Researcher: This site on an ImmA/IrrE family metallo-endopeptidase from Fusobacterium mixes greasy and charged side chains across strands and loops. How does a helical minibinder cover the former without leaving the latter short of water or partners?

The target sequence is: MVDVINIPRRVKNLVDKWGTANPFSLCKYLGILIIYKDLGEIKGYSMKRLGKKLICINENLNEVDKLFTCAHEMGHLLCHNFEDLKFLKENTNLVNISSYENEANLFAKELLKDNQCWCRYSKINPKYWEIFR

The 85-residue starting binder is: DSASKKALKEFKKELDSIVKEGKKNNNPGSFETVEILFSAYAKATKKLEPKEKKQAKKELYSANDELAKLEKELEAAQAAEESSQ

The predicted pose of the binder on its target:
Amino acid sequence: MVDVINIPRRVKNLVDKWGTANPFSLCKYLGILIIYKDLGEIKGYSMKRLGKKLICINENLNEVDKLFTCAHEMGHLLCHNFEDLKFLKENTNLVNISSYENEANLFAKELLKDNQCWCRYSKINPKYWEIFR
Amino acid sequence: DSASKKALKEFKKELDSIVKEGKKNNNPGSFETVEILFSAYAKATKKLEPKEKKQAKKELYSANDELAKLEKELEAAQAAEESSQ
Repeated sequence: MVDVINIPRRVKNLVDKWGTANPFSLCKYLGILIIYKDLGEIKGYSMKRLGKKLICINENLNEVDKLFTCAHEMGHLLCHNFEDLKFLKENTNLVNISSYENEANLFAKELLKDNQCWCRYSKINPKYWEIFR
Repeated sequence: DSASKKALKEFKKELDSIVKEGKKNNNPGSFETVEILFSAYAKATKKLEPKEKKQAKKELYSANDELAKLEKELEAAQAAEESSQ
């Protein structure tokens, strides 16, 4: 059976399993290492090696931007983890960077949908408006 | 105009060196190698104008993708070696 990515369902299952929607707590439970570095203009990155996962968050972000960035990078790590290994082999020429960013943004939006601080902040900050249109 | 373009050229050379060093050490996609890659970007962007910064970001992600591909190939080779013993 080929797995099909359903971002809202995957987020719901994750939150139900661990009892939290906090991305930092989820990273702890999932064994995802979080580090903070100066990344210039880049908000964060993620990687995995030999089954281990890491998120690096730009240390210069404010706390709400760090929250969204953590959730966004989790989307990258967990969406890839739920896809068939043949995805990596067939998509060596990675099909569409913006499609992967859209999926990670949707993951973060779904994960943070009940987070009051992020919902208020994203409502008044134009940089998050384009993510949801 | 030439200072930003010179800095971009130097950054591209640095990326190539980091990728080659990662491969040489049989550790192309290690957390350390990738961190060095992104640290080089953060340092370089301080010298770049917006146009060159946009290009540098593209070069960074291309190098990161190359490291990930090389790491995947190394992992596959190691698994095959262990199975054939």

Modeller: All structures and binding outcomes here are computed predictions, with no affinity measurements behind them. Initially, the binder's second helix lies across target L39, I42, Y45 and M47, while its third helix forms salt bridges to target E41 and R49.

Researcher: The first trial is E35→Q/K53→Q. Binder E35 rests against target K37, and binder K53 pairs with target E41. What happens without those charges?

Modeller: The modelled interface deteriorates sharply. The binder has no reliable placement, so new contacts cannot be read. Amides can hydrogen-bond, but may be poor substitutes where opposite charges attract.

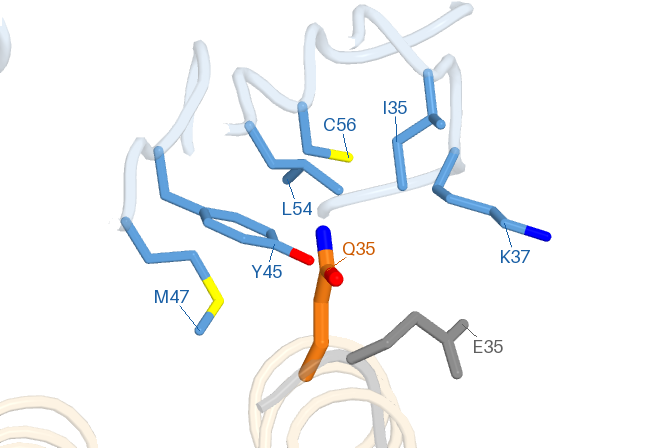
E35→Q is overlaid on the earlier pose near target K37, with the old side chain gray, the new one orange and target residues blue. Dashes in these pictures mark polar contacts in a single prediction; the discussion ignores those that don't recur across predictions.

Researcher: What about A42→Y/L60→Y? Binder A42, in helix 2, touches target D38 and L39; binder L60, in helix 3, grazes target I42.

Modeller: The pair is predicted to be strongly deleterious, leaving the pose uncertain. A tyrosine may not fit where alanine sits against the target loop.

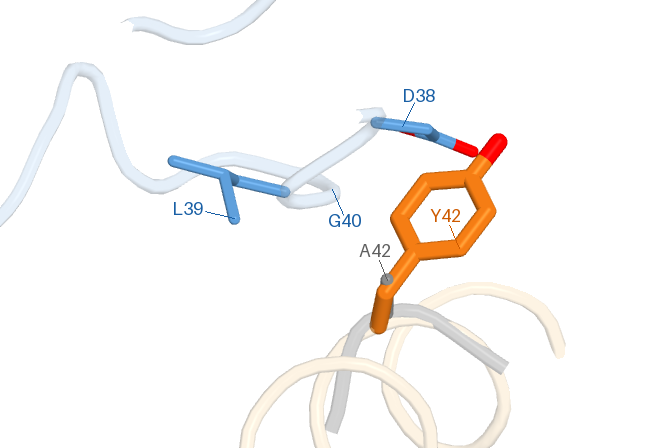
A42→Y is overlaid on the earlier pose beside target D38, L39 and G40.

Researcher: And F31→Y/V34→S in helix 2? Binder F31 contacts target M47, R49, K52 and L54, while binder V34 meets target Y45 and M47.

Modeller: The modelled interface deteriorates. The pose shifts, with binder Y31 losing target K52 and binder S34 losing target Y45. Binder S34 and N64 gain hydrogen bonds to target R49, which apparently do not repay the lost packing.

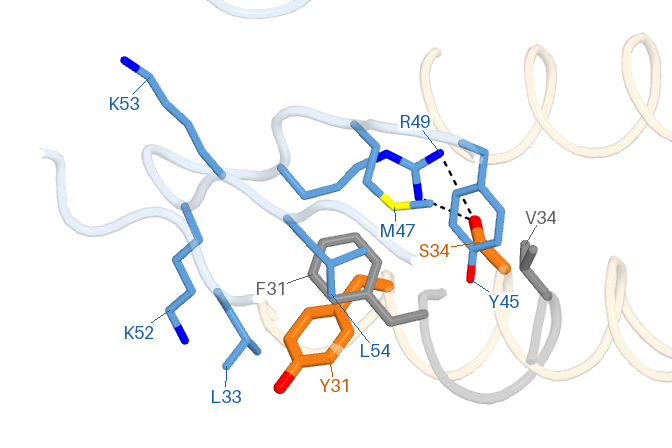
F31→Y/V34→S is shown with target Y45, M47, R49, K52 and L54.

Researcher: How does F38→K/K53→R fare? Binder F38, in helix 2, nestles among target L39, I42 and Y45; binder K53 bridges to target E41.

Modeller: It is predicted to be highly deleterious, and no dependable pose emerges. Arginine preserves the charge at 53, so the likelier culprit is lysine, whose charge is costly to bury among hydrophobic residues.

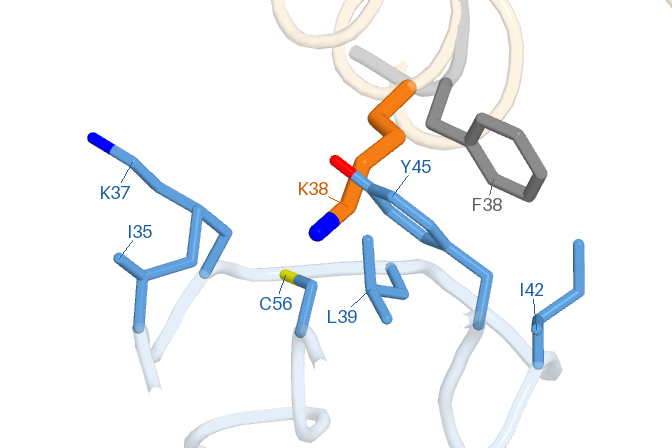
F38→K is overlaid on the earlier pose among target L39, I42 and Y45.

Researcher: F38→L/K46→R keeps that ring's position hydrophobic and keeps a positive charge where binder K46, also in helix 2, pairs with target D38. What follows?

Modeller: A large deterioration of the modelled interface, with the docking unresolved. Leucine may lack the ring's reach and flat face, although arginine could also disturb the salt bridge geometry.

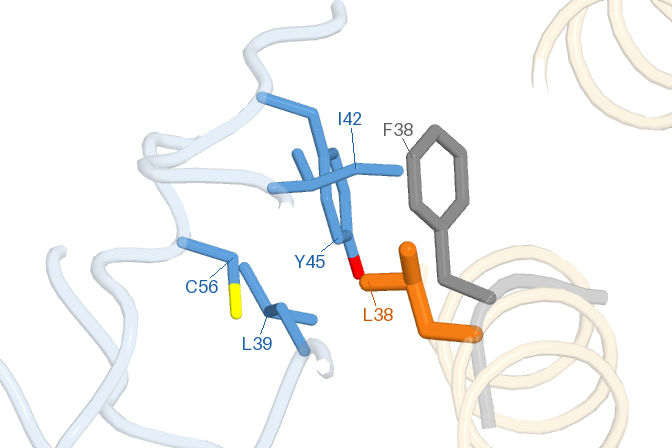
F38→L is superposed on the earlier pose near target L39, I42 and Y45.

Researcher: Take F38→L/A42→K, changing two binder residues that both touch target L39.

Modeller: This too is predicted to be strongly deleterious, without a trustworthy pose. One swap may leave a hollow while the other crowds the target loop.

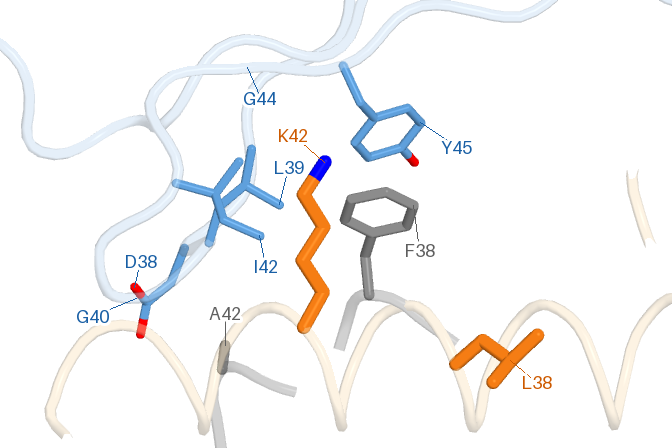
F38→L/A42→K is overlaid on the earlier pose by target D38, L39, I42 and Y45.

Researcher: And F38→L/Y41→M? Both binder rings, a helical turn apart, lean on target I42.

Modeller: The modelled interface deteriorates severely, and the binder's position becomes uncertain. Both replacements are hydrophobic, which suggests that size and shape matter beyond greasiness.

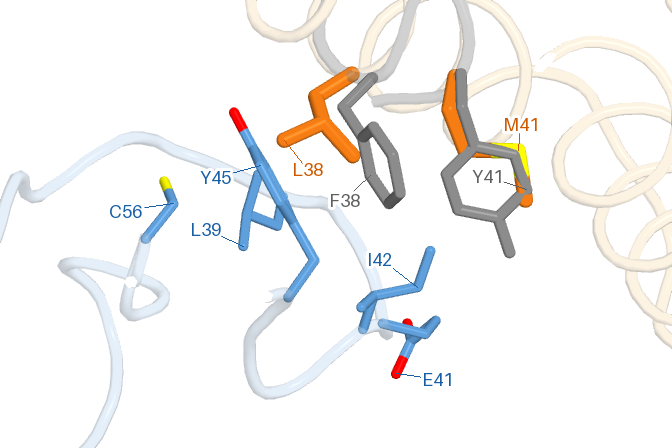
F38→L/Y41→M is overlaid on the earlier pose near target L39, E41, I42 and Y45.

Researcher: What of V34→M/Y41→S, replacing the valine against target Y45 and M47 and the tyrosine against target I42?

Modeller: The effect is predicted to be very deleterious, with no credible arrangement of the complex. Serine probably leaves target I42 uncovered, and methionine may be too long for valine's space.

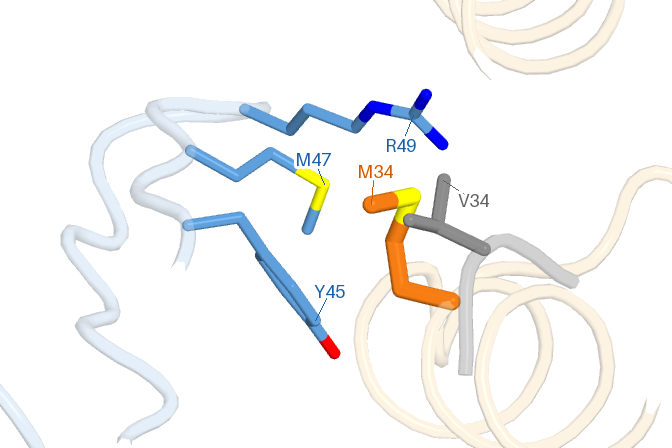
V34→M is shown with target Y45, M47 and R49.

Researcher: Consider S30→L/K46→D. Binder S30, in a loop, brushes target M47 and R49, and binder K46 pairs with target D38.

Modeller: The modelled interface deteriorates greatly, and no pose is convincing. The charge reversal would set aspartate against aspartate, so repulsion is plausible; the leucine's share is unknown.

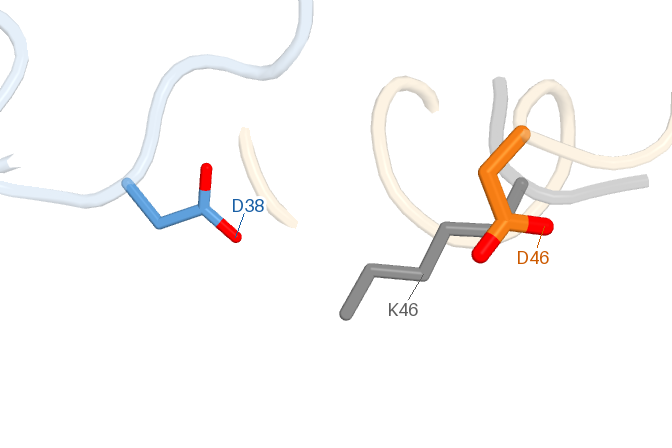
K46→D is overlaid on the earlier pose beside target D38.

Researcher: What does Y41→V/L60→V do? The binder's tyrosine rests on target I42, and its leucine just reaches it.

Modeller: It is predicted to be strongly deleterious, again without a settled placement. Short valines may fail to reach target I42, and their beta branching suits helices poorly.

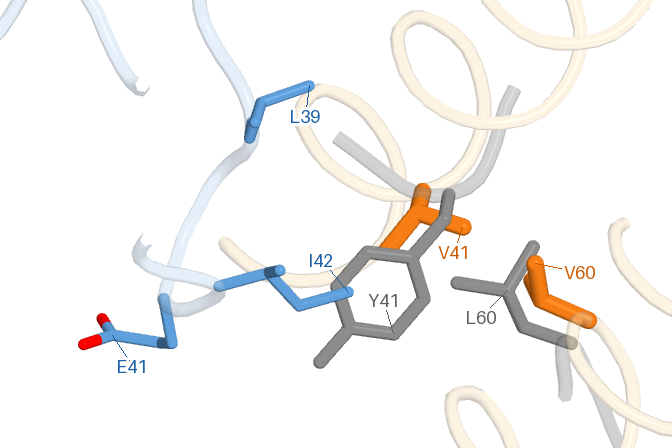
Y41→V/L60→V is overlaid on the earlier pose near target L39, E41 and I42.

Researcher: And F31→R/K53→Y? That replaces the ring among target M47, R49, K52 and L54, and the lysine paired with target E41.

Modeller: The modelled interface deteriorates steeply, leaving no reliable contacts to inspect. Arginine would bring positive charge beside target R49 and K52, while tyrosine cannot form a salt bridge. Either could be responsible.

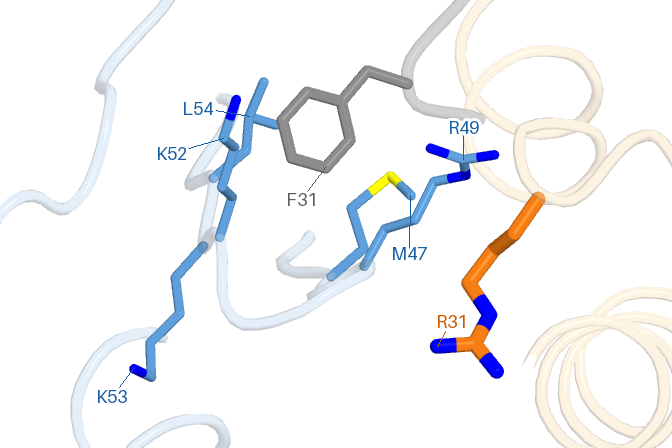
F31→R is overlaid on the earlier pose among target M47, R49, K52 and L54.

Researcher: The working design is still the starting one. In helix 3, binder D65 has no stable target contact and binder E71 forms a salt bridge with target R49. What about D65→N/E71→N?

Modeller: The modelled interface improves, and both swaps enter the working design. In a shifted pose, binder N65 grazes target D84 and L88, binder N71 lies against target R49, and the backbone of binder G29 hydrogen-bonds to that arginine. Removing negative charge may ease the approach to the loop carrying target D84, but neither swap is tested alone.

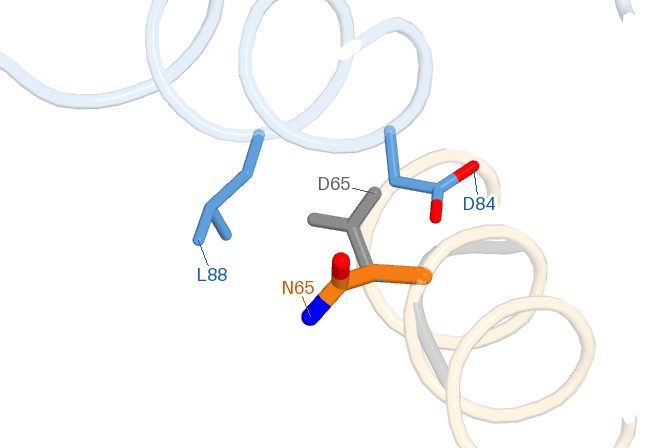
D65→N is shown near target D84 and L88, with the old binder laid onto the new pose.

Researcher: Next comes L37→A/P50→K, in binder helices 2 and 3. Neither residue consistently touches the target.

Modeller: The pair is predicted to be beneficial and is carried forward. Neither new residue makes steady contact. Elsewhere, binder K57 meets target I42, binder Y61 meets target K89, and binder E75 forms a salt bridge with target R49, while binder G29 loses its hydrogen bond. The helices may settle differently, but the contacts do not explain how.

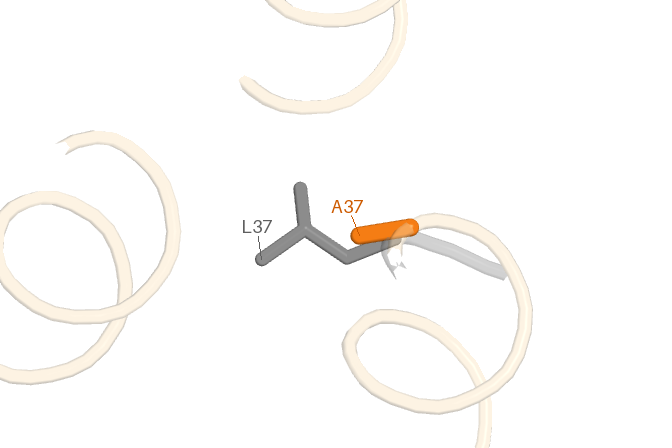
L37→A is shown with no target residue close enough to draw.

Researcher: How about N27→Q/L67→A? In the working design, neither loop residue N27 nor helix 3 residue L67 holds a target contact.

Modeller: The modelled interface deteriorates sharply. Binder Q27 only skims target R49, and binder A67 makes no lasting contact. Salt bridges vanish from binder E35 to target K37 and from binder E75 to target R49, perhaps because the swaps alter how the binder supports its binding face.

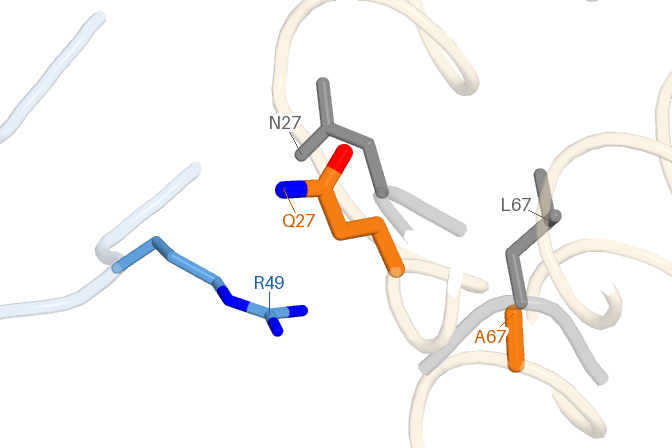
N27→Q/L67→A is shown with target R49.

Researcher: What happens with Y61→F/N64→L in helix 3? Binder Y61 touches target I42, K89 and E90, and binder N64 touches target F87.

Modeller: The modelled interface improves, so both join the working design. Binder F61 keeps the tyrosine's partners and adds target L88, binder L64 lightly touches target L85 and L88, and binder V34 gains target L85. Binder N65 loses its hydrogen bond and packing with target F87, and binder N71 its packing with target R49. A less polar face probably suits the target's leucines, though the credit belongs to the pair.

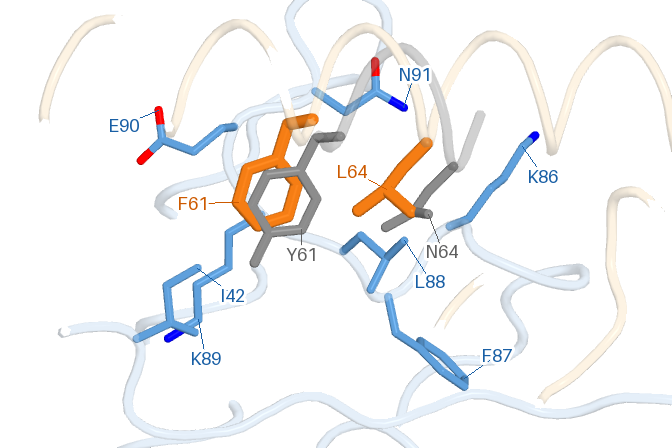
Y61→F/N64→L is shown with target I42, F87, L88, K89 and E90.

Researcher: And F38→L/K46→E? Binder F38 now contacts target L88 as well as L39, I42 and Y45; binder K46 still pairs with target D38.

Modeller: That is predicted to be highly deleterious, with no dependable pose. Lost ring packing and repulsion from target D38 could both contribute.

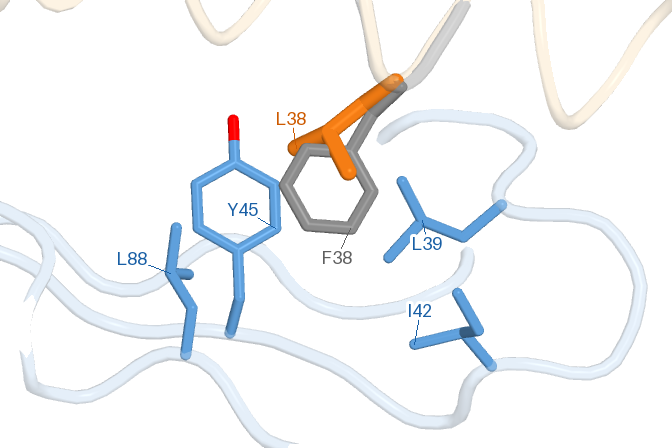
F38→L is overlaid on the earlier pose among target L39, I42, Y45 and L88.

Researcher: S30→F/F31→L moves a ring one position along. Binder S30 brushes target M47 and R49, while binder F31 contacts those plus target K52 and L54. What results?

Modeller: A large deterioration of the modelled interface. Binder F30 lies against target M47 and R49, but binder L31 retains only target M47. Packing is also lost between binder V34, E35 and K57 and target L85, K37 and E90, respectively. A ring in the loop apparently cannot stand in for one on the helix.

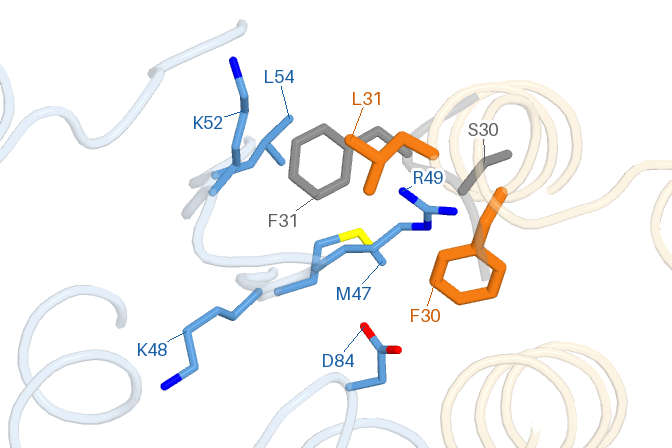
S30→F/F31→L is shown with target M47, R49, K52 and L54.

Researcher: Which design comes out best overall?

Modeller: The one carrying L37→A/P50→K/Y61→F/N64→L/D65→N/E71→N. Its modelled interface is greatly improved over the start, and its pose is predicted with confidence.

Its sequence is: DSASKKALKEFKKELDSIVKEGKKNNNPGSFETVEIAFSAYAKATKKLEKKEKKQAKKELFSALNELAKLNKELEAAQAAEESSQ

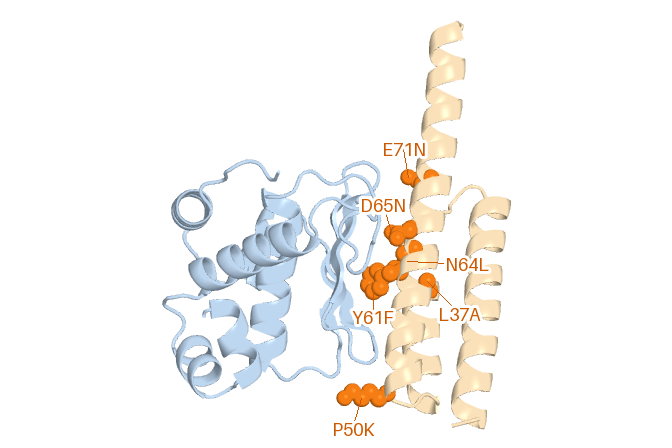
The whole final complex is shown with the target pale blue, the binder pale orange and side chains that differ from the start as orange spheres.

Researcher: So what does this target want from a binder?

Modeller: The predictions favor an aromatic face: binder F31 against target M47, R49, K52 and L54, binder F38 among target L39, I42, Y45 and L88, and binder Y41 on target I42, hydrogen-bonding to target E41. Compact binder V34 and A42 fit alongside, while nonpolar F61 and L64 face the loop around target L88.

Around that face, they favor complementary charges, with binder E35, K46, K57 and K72 pairing with target K37, D38, E90 and E83, respectively. Neutral amides suit binder positions 65 and 71, the first hydrogen-bonding to target N91 and the second to target R49 and D84.

They disfavor designs that give up the rings at binder positions 31, 38 or 41, enlarge 42, make 46 acidic or replace K53. Every swap comes with a partner, so these preferences are inferred from pairs. The most consistent is to keep the ring at 38, since every variant lacking it is predicted to be strongly deleterious.